The target is a ferrous iron transporter FeoA-like domain-containing protein from the Terrabacteria group.

Target sequence: MNQPVPLSSLEEGQEALVGTLCAAGSIRRRLRDLGLTDGARVVCLQKSPCGDPTAYLIRGAVIALRRQDASTILMKGVKAHGADDAIHRNSRA

Starting nanobody, numbered sequentially: EVQVVESGGGLVQPGGSLRLSCAASGFNLAENAESLGWYRQAPGNQHERVAIIFKSGTIKYPDSVKGRFTISRDNAKNTGYLQMNSLKSEDTAVYYCATLVERPDGIILEYWGQGTQVTVSS

In silico complex, binder last:
């Protein structure tokens, strides 16, 4: 099993490093502008009860991605999340 | 544009109650919000989520407030609420509402209010 793990497969509390964005065009640009770049740390914070969307912590900000977008982001490592992360680290804009 | 504003904080004795409001503007809670949550932060602590209601109507509470706090929303008023009963000194904090809002471009972002102080003291 050598295939990269998509961001959409992370469970709540898991974290991983971004590897490859498979999306193209404006969606790819928007994801990169949100901080989804090579080596960025992403934490899966909350899956919605209906399974979509999922909230992620990226560079101190919380965004939610639908599965179809999250599945285009391939991670280069997944590890169990430390229990001490807060829901939001950068909560005021 | 898109914003939420908390109100209803104040000073209350232990055992008392308060109801916080989260007035939304620039978007429709029922249609555009994937979730609405209440968070609190005491000095020196990280934010703690104390309630969340999802678009589906599913509600979650942590054990620290379960049975004492109730989240709700009134779609006609475009406003969320947090009813806090049986308040304890450890509930003293600044309370924030935050909502995940789907923007026209399809990106779902979290918006926070300015916070409202709740102080539980005899």
């Amino acid at each position: 099993m050598n295939q990269p793990v998509p961001l959409s497969s992370l469970e709540e509390g898991q974290e991983a490093l971004v590897g490859t964005l498979c999306a193209a065009g404006s969606i790819r640009r928007r994801l990169r502008d949100l901080g989804l770049t090579d080596g960025a740390r992403v934490v899966c914070l909350q899956k919605s009860p209906c399974g979509d969307p999922t909230a992620y912590l990226i560079r101190g900000a919380v965004i939610a991605l639908r599965r179809q977008d999250a599945s285009t982001i391939l991670m280069k490592g997944v590890k169990a999340h430390g229990a001490d992360d807060a829901i939001h680290r950068n909560s005021r804009a | 544009e898109v914003q939420v504003v908390e109100s209803g904080g104040g000073l209350v004795q232990p055992g008392g109650s308060l109801r916080l409001s989260c007035a939304a503007s620039g978007f429709n809670l029922a249609e555009n919000a994937e979730s609405l949550g209440w968070y609190r932060q005491a000095p020196g602590n990280q934010h703690e989520r104390v309630a969340i209601i999802f678009k589906s109507g599913t509600i979650k509470y942590p054990d620290s407030v379960k049975g004492r706090f109730t989240i709700s929303r009134d779609n006609a008023k475009n406003t969320g609420y947090l009813q806090m009963n049986s308040l304890k000194s450890e509930d003293t904090a600044v309370y924030y509402c935050a909502t995940l809002v789907e923007r026209p471009d399809g990106i779902i972002l979290e918006y926070w209010g300015q916070g409202t102080q709740v102080t539980v003291s005899s």

All structures and binding outcomes here are computed; none is measured.

Problem: The binder's Glu102, in CDR3, forms a salt bridge with target Arg66. Its Ile108 rests against target Pro53, Ala64 and Arg66, with a backbone hydrogen bond to Ala64. What does E102I+I108F do?

Solution: Predicted affinity falls sharply, and no reliable binding pose emerges. Losing the salt bridge is a plausible cause, though the mutations cannot be separated.

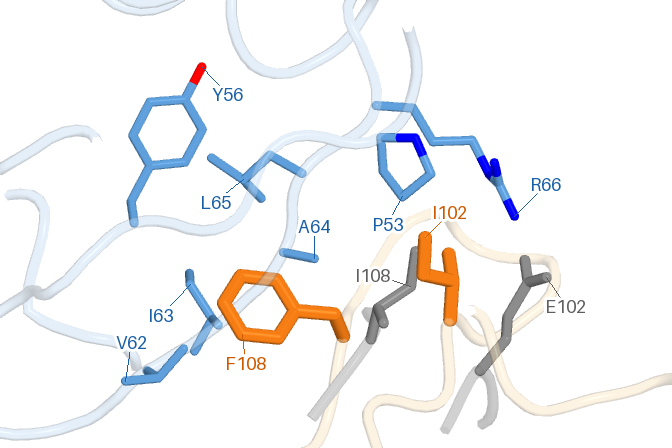
E102I+I108F overlaid on the incumbent's pose near target Pro53, Ala64 and Arg66, with old side chains gray, new ones orange and target residues blue. These views use one predicted model apiece and draw its polar contacts as dashes; the text counts only contacts that most of the models share.

Problem: Binder Phe54, in CDR2, lies against target Gln46, Ser48 and Pro49, while CDR3's Glu110 meets target Val62. How does F54W+E110M fare?

Solution: It is predicted to be deleterious. The pose is uncertain, and either the larger ring or the lost charge could be responsible.

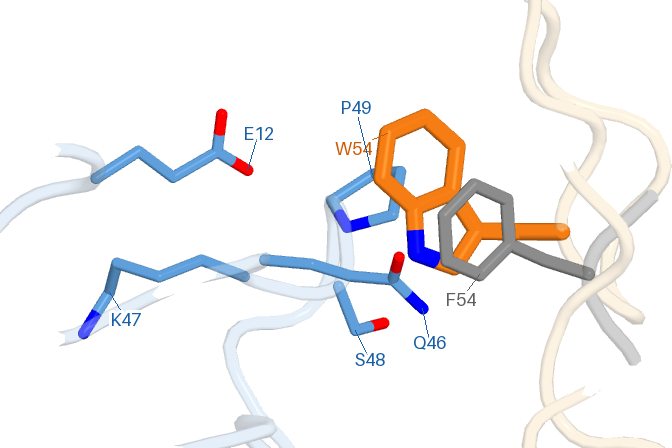
F54W beside target Gln46, Ser48 and Pro49.

Problem: Binder Asp105, in CDR3, leans on Arg30 of a target helix and forms a salt bridge with it. What about D105Y?

Solution: This is expected to hurt badly. The mutant has no convincing placement, probably because tyrosine cannot replace the charge pairing.

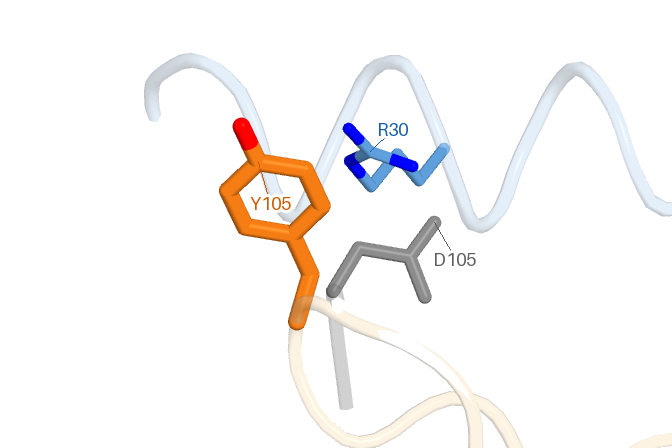
D105Y overlaid on the incumbent's pose beside target Arg30.

Problem: Binder Lys60, in CDR2, only grazes target Gln46. What happens with K60L?

Solution: Predicted affinity falls, and the pose is unresolved. So faint a contact explains little, though leucine may suit a polar neighbour poorly.

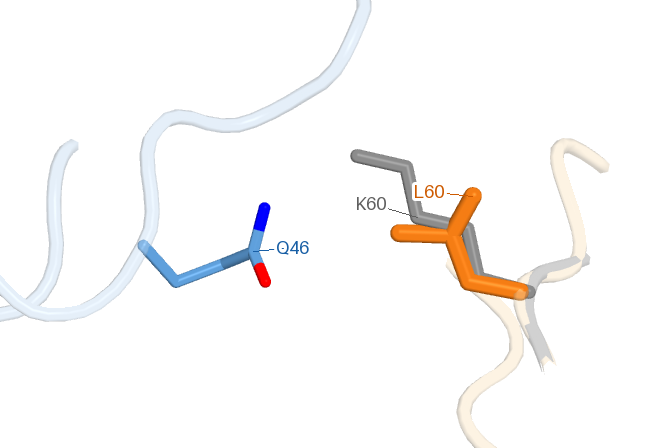
K60L overlaid on the incumbent's pose near target Gln46.

Problem: What does F54W do alone, where the binder's phenylalanine covers target Gln46, Ser48 and Pro49?

Solution: It is computed to be unfavorable, with no dependable pose. The larger ring may be hard to accommodate in this version of the binder.

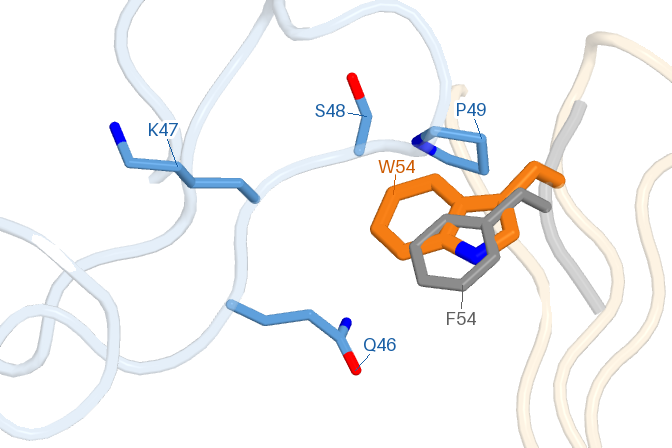
F54W with target Gln46, Lys47, Ser48 and Pro49.

Problem: How does D105L fare, replacing the binder aspartate paired with target Arg30?

Solution: It is predicted to be deleterious, though less so than tyrosine, and its placement is uncertain. Both replacements remove the negative charge, suggesting that hydrophobic bulk is no substitute.

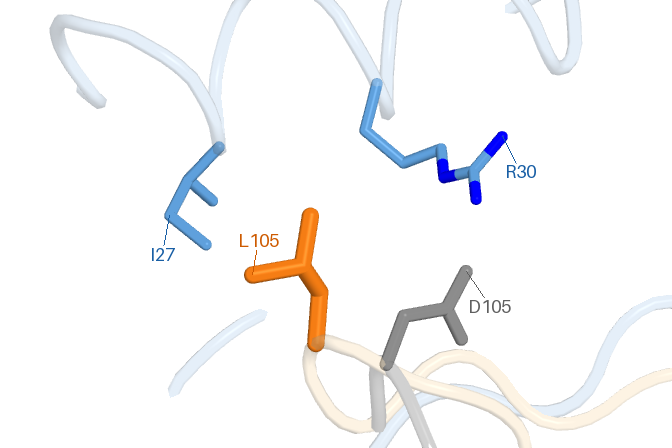
D105L near target Ile27 and Arg30.

Problem: Binder Glu102 pairs with target Arg66, and binder Ile108 sits on target Pro53, Ala64 and Arg66. What follows from E102D+I108M?

Solution: Predicted affinity drops steeply, leaving no clear pose. Aspartate keeps the charge but may lack the reach, while flexible methionine may pack less firmly.

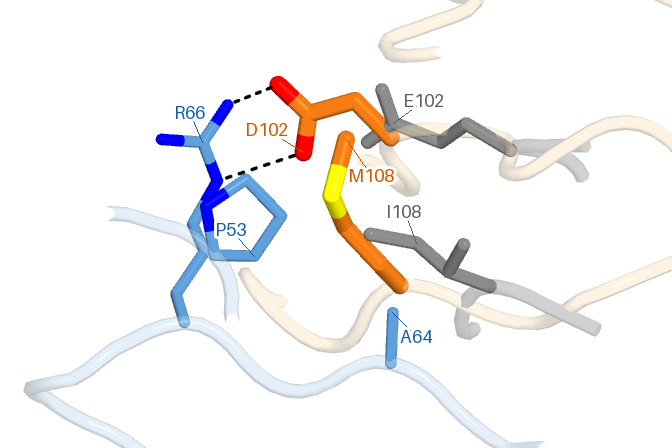
E102D+I108M near target Pro53, Ala64 and Arg66.

Problem: Thr58 in the binder's CDR2 contacts target Pro49, and Leu100 in CDR3 contacts target Ala64. What about T58I+L100I?

Solution: The pair is computed to be strongly unfavorable and yields no trustworthy pose. Branching nearer the backbone at position 100 may disturb packing, or the threonine hydroxyl may matter.

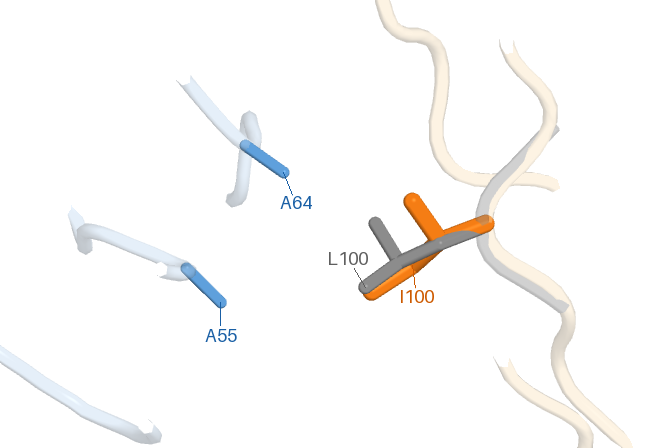
L100I overlaid on the incumbent's pose near target Ala55 and Ala64.

Problem: Binder Arg103, in CDR3, makes no lasting target contact. What does R103Q do?

Solution: Predicted affinity rises greatly, and this mutant becomes the incumbent. Gln103 brushes target Arg30, and binder Ile107 gains contact with target Leu65. Removing a positive charge near the target's arginines probably eases repulsion and lets the loop settle.

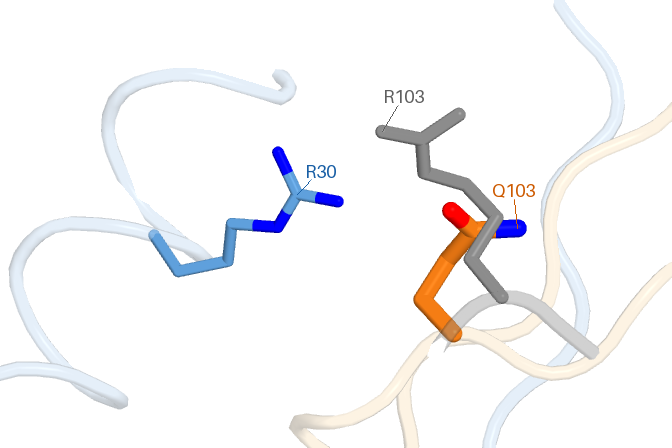
R103Q beside target Arg30.

Problem: In the incumbent's CDR3, Gly106 skims target Asp69 and Leu109 rests on target Ile63. How does G106L+L109Y fare?

Solution: It is expected to hurt severely. Leu106 has no consistent partner, and Tyr109 meets target Leu34 instead. Binder Ile107 trades target Ile27 and Leu65 for Arg30 and Ile63, suggesting that added bulk shifts the loop out of its hydrophobic seat.

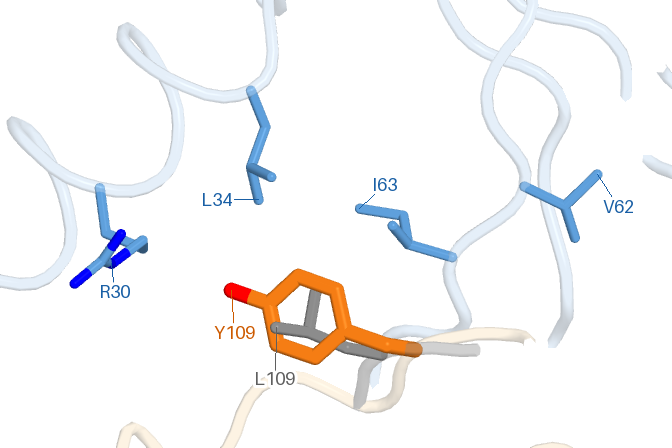
L109Y among target Arg30, Leu34, Val62 and Ile63.

Problem: Binder Glu102 pairs with target Arg66, while binder Glu110 touches target Val62 and now pairs with target Arg89. What does E102D+E110I do?

Solution: It is predicted to be highly deleterious, with no settled pose. Shortening one acid and removing the other may compromise both salt bridges.

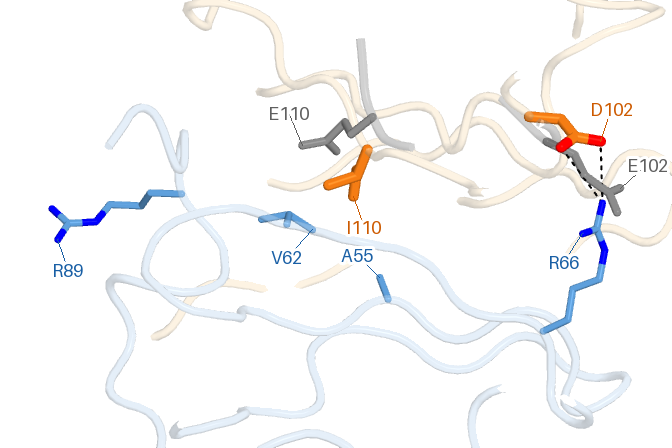
E102D+E110I near target Val62, Arg66 and Arg89.

Problem: Binder Ser56, in CDR2, lightly touches target Pro49 and Cys50, and binder Leu100 lies on target Ala64. What about S56Y+L100K?

Solution: Predicted affinity plunges, and the pose is unreliable. Burying lysine's charge against alanine would be costly, and tyrosine might crowd the target loop.

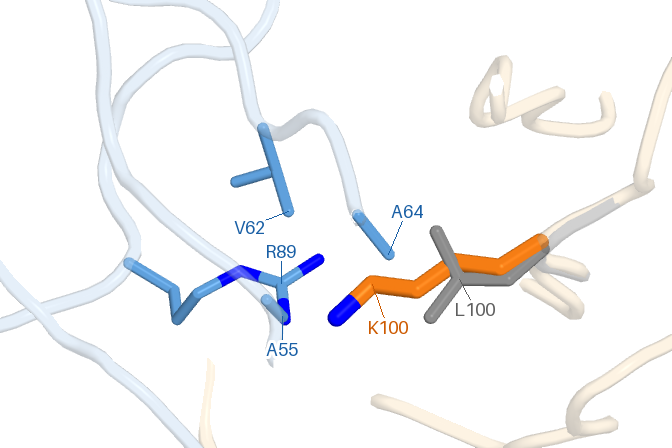
L100K overlaid on the incumbent's pose near target Ala55, Val62 and Ala64.

Problem: Binder Lys60 grazes target Gln46, while binder Ile108 contacts target Pro53 and Ala64, hydrogen bonding to the latter's backbone. What happens with K60Y+I108F?

Solution: The pair is predicted to be beneficial and joins R103Q in the incumbent. Tyr60 brushes target Gln46 and Pro49. Phe108 keeps isoleucine's contacts and adds target Arg66, while binder Ile107 gains target Arg30. The phenyl ring may cover its patch more fully, although neither mutation can take sole credit. This also points toward E102I as the first mutant's liability.

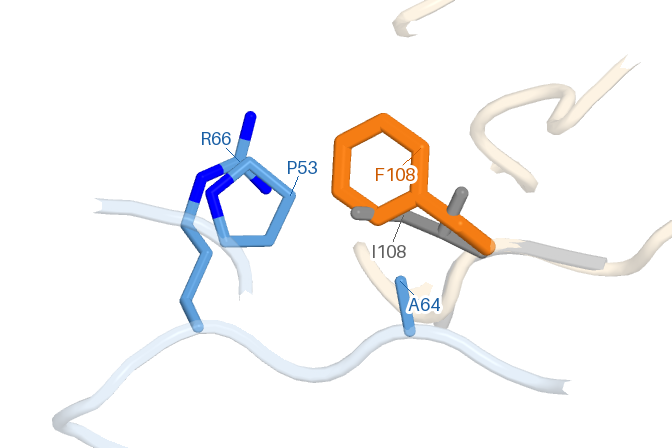
I108F with target Pro53, Ala64 and Arg66.

Problem: Binder Phe54 still lies against target Gln46, Ser48 and Pro49. What does F54W do in this incumbent?

Solution: It is predicted to be neutral, so Phe54 stays. Tryptophan touches the same residues. A better anchored binder may tolerate the larger ring without gaining from it.

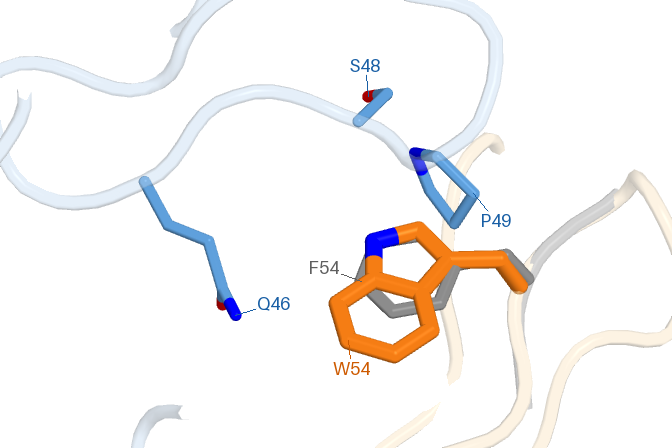
F54W against target Gln46, Ser48 and Pro49.

Problem: Binder Gly106 now makes a backbone hydrogen bond to target Arg66, and binder Glu110 contacts target Val62. How does G106Y+E110I fare?

Solution: It is computed to be very unfavorable, with no credible pose. The loop may need glycine's backbone freedom, and losing an acid may also be costly on this arginine-rich surface.

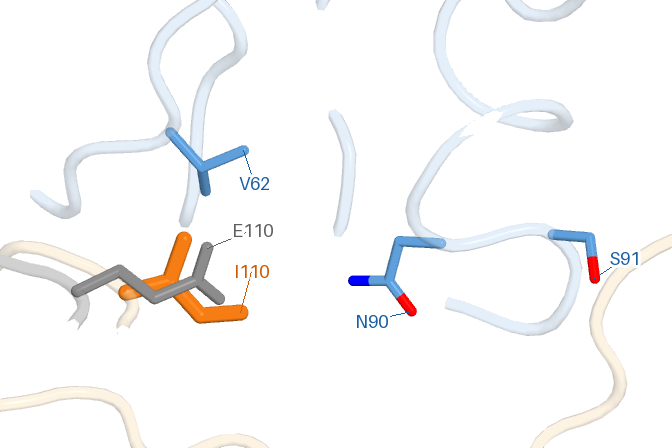
E110I near target Val62, Asn90 and Ser91.

Problem: Binder Ser56 skims target Pro49 and Cys50, and binder Phe108 covers target Pro53, Ala64 and Arg66. What about S56D+F108M?

Solution: Predicted affinity falls. Both positions keep their partners, including the backbone bond to target Ala64, so the contacts do not explain the result.

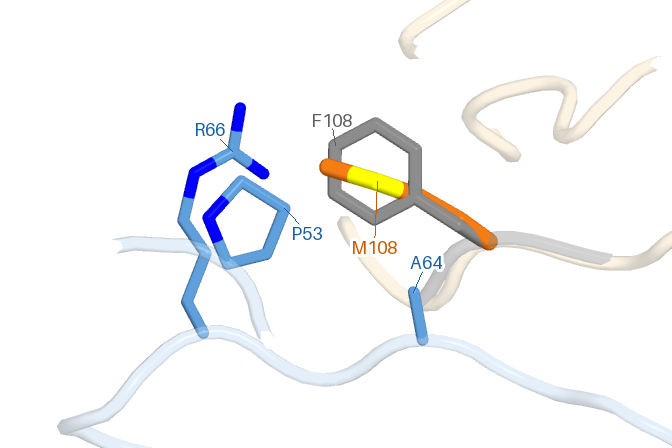
F108M with target Pro53, Ala64 and Arg66.

Problem: Binder Thr58 meets target Pro49, and binder Phe108 sits on target Pro53, Ala64 and Arg66. What does T58L+F108Y do?

Solution: It is expected to hurt greatly, and no firm pose results. The added hydroxyl may lack room or a partner, or leucine may fit poorly beside the proline.

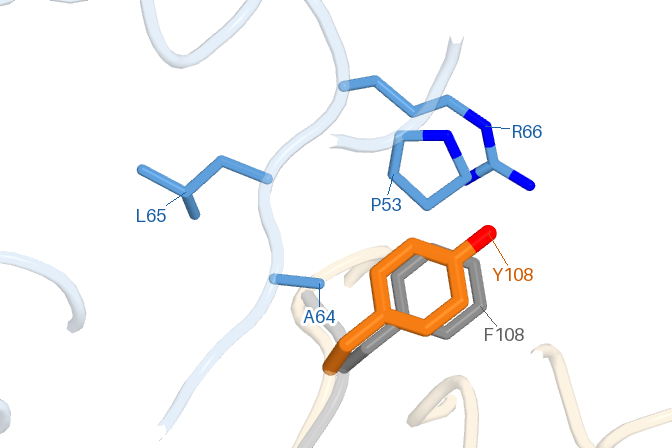
F108Y overlaid on the incumbent's pose near target Pro53, Ala64 and Arg66.

Problem: Binder Ile107 nestles among target Ile27, Arg30, Leu34 and Leu65, while binder Phe108 contacts target Pro53, Ala64 and Arg66. How does I107V+F108M fare?

Solution: Predicted affinity falls steeply, leaving the pose in doubt. Valine may underfill the hydrophobic pocket, compounding the loss of the neighbouring ring.

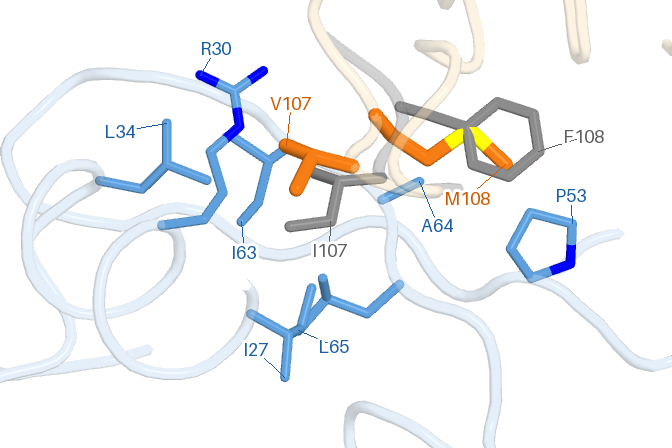
I107V+F108M overlaid on the incumbent's pose near target Ile27, Leu34, Pro53 and Leu65.

Problem: Binder Glu102 pairs with target Arg66, and binder Leu109 lightly touches target Arg30, Leu34, Val62 and Ile63. What happens with E102D+L109W?

Solution: It is predicted to be strongly deleterious, without a reliable pose. A strained salt bridge could be responsible, as could crowding by tryptophan.

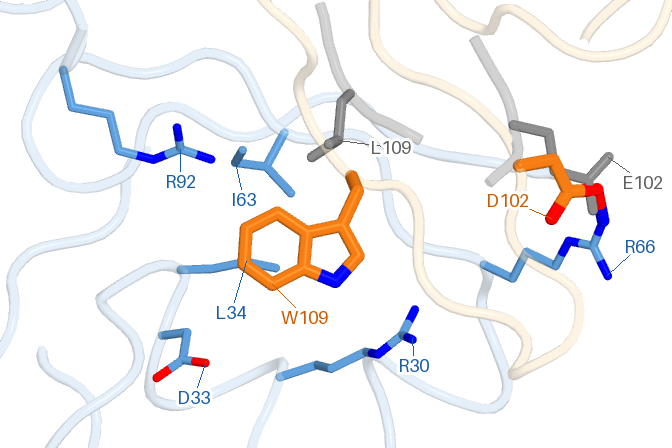
E102D+L109W near target Arg30, Leu34, Ile63 and Arg66.

The best design overall carries K60Y+R103Q+I108F. It has a confidently modelled interface and is predicted to bind far better than the start.

Final sequence: EVQVVESGGGLVQPGGSLRLSCAASGFNLAENAESLGWYRQAPGNQHERVAIIFKSGTIYYPDSVKGRFTISRDNAKNTGYLQMNSLKSEDTAVYYCATLVEQPDGIFLEYWGQGTQVTVSS

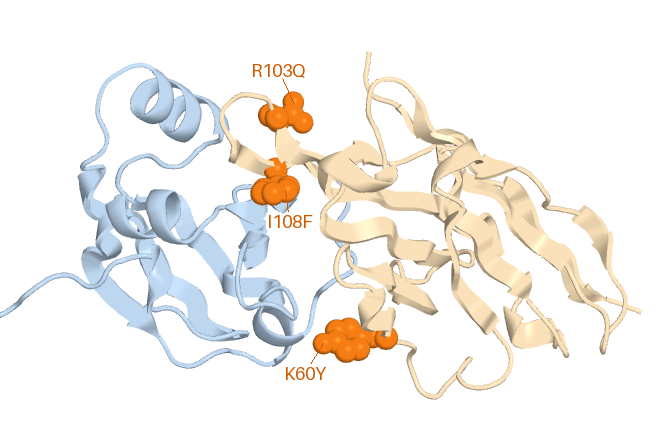
The final complex, with the target pale blue, the binder pale orange and the K60Y+R103Q+I108F side chains as orange spheres.

The predictions favor a CDR3 with a hydrophobic centre flanked by acids. Binder Ile107 fits among target Ile27, Arg30, Leu34 and Leu65. Binder Leu100 and Phe108 cover target Ala64, with Phe108 also bonding to that strand's backbone and reaching target Pro53 and Arg66. Around them, binder Asp105 and Glu102 pair with target Arg30 and Arg66 respectively, and binder Glu110 rests on target Val62. Neutral glutamine in place of arginine at binder position 103 gives the clearest predicted gain.

In CDR2, the models favor Phe54 and Thr58 against the target's Pro49 loop. Tryptophan at binder position 54 adds nothing, and position 60 accommodates tyrosine, whereas leucine is expected to hurt.

The predictions argue most directly against arginine at binder position 103 and losing the acid at 105. On the weaker evidence of paired mutations, they also discourage shortening or removing Glu102, making position 110 hydrophobic, replacing Thr58 or Leu100, shrinking Ile107, placing methionine or tyrosine at 108, and enlarging Gly106 or Leu109.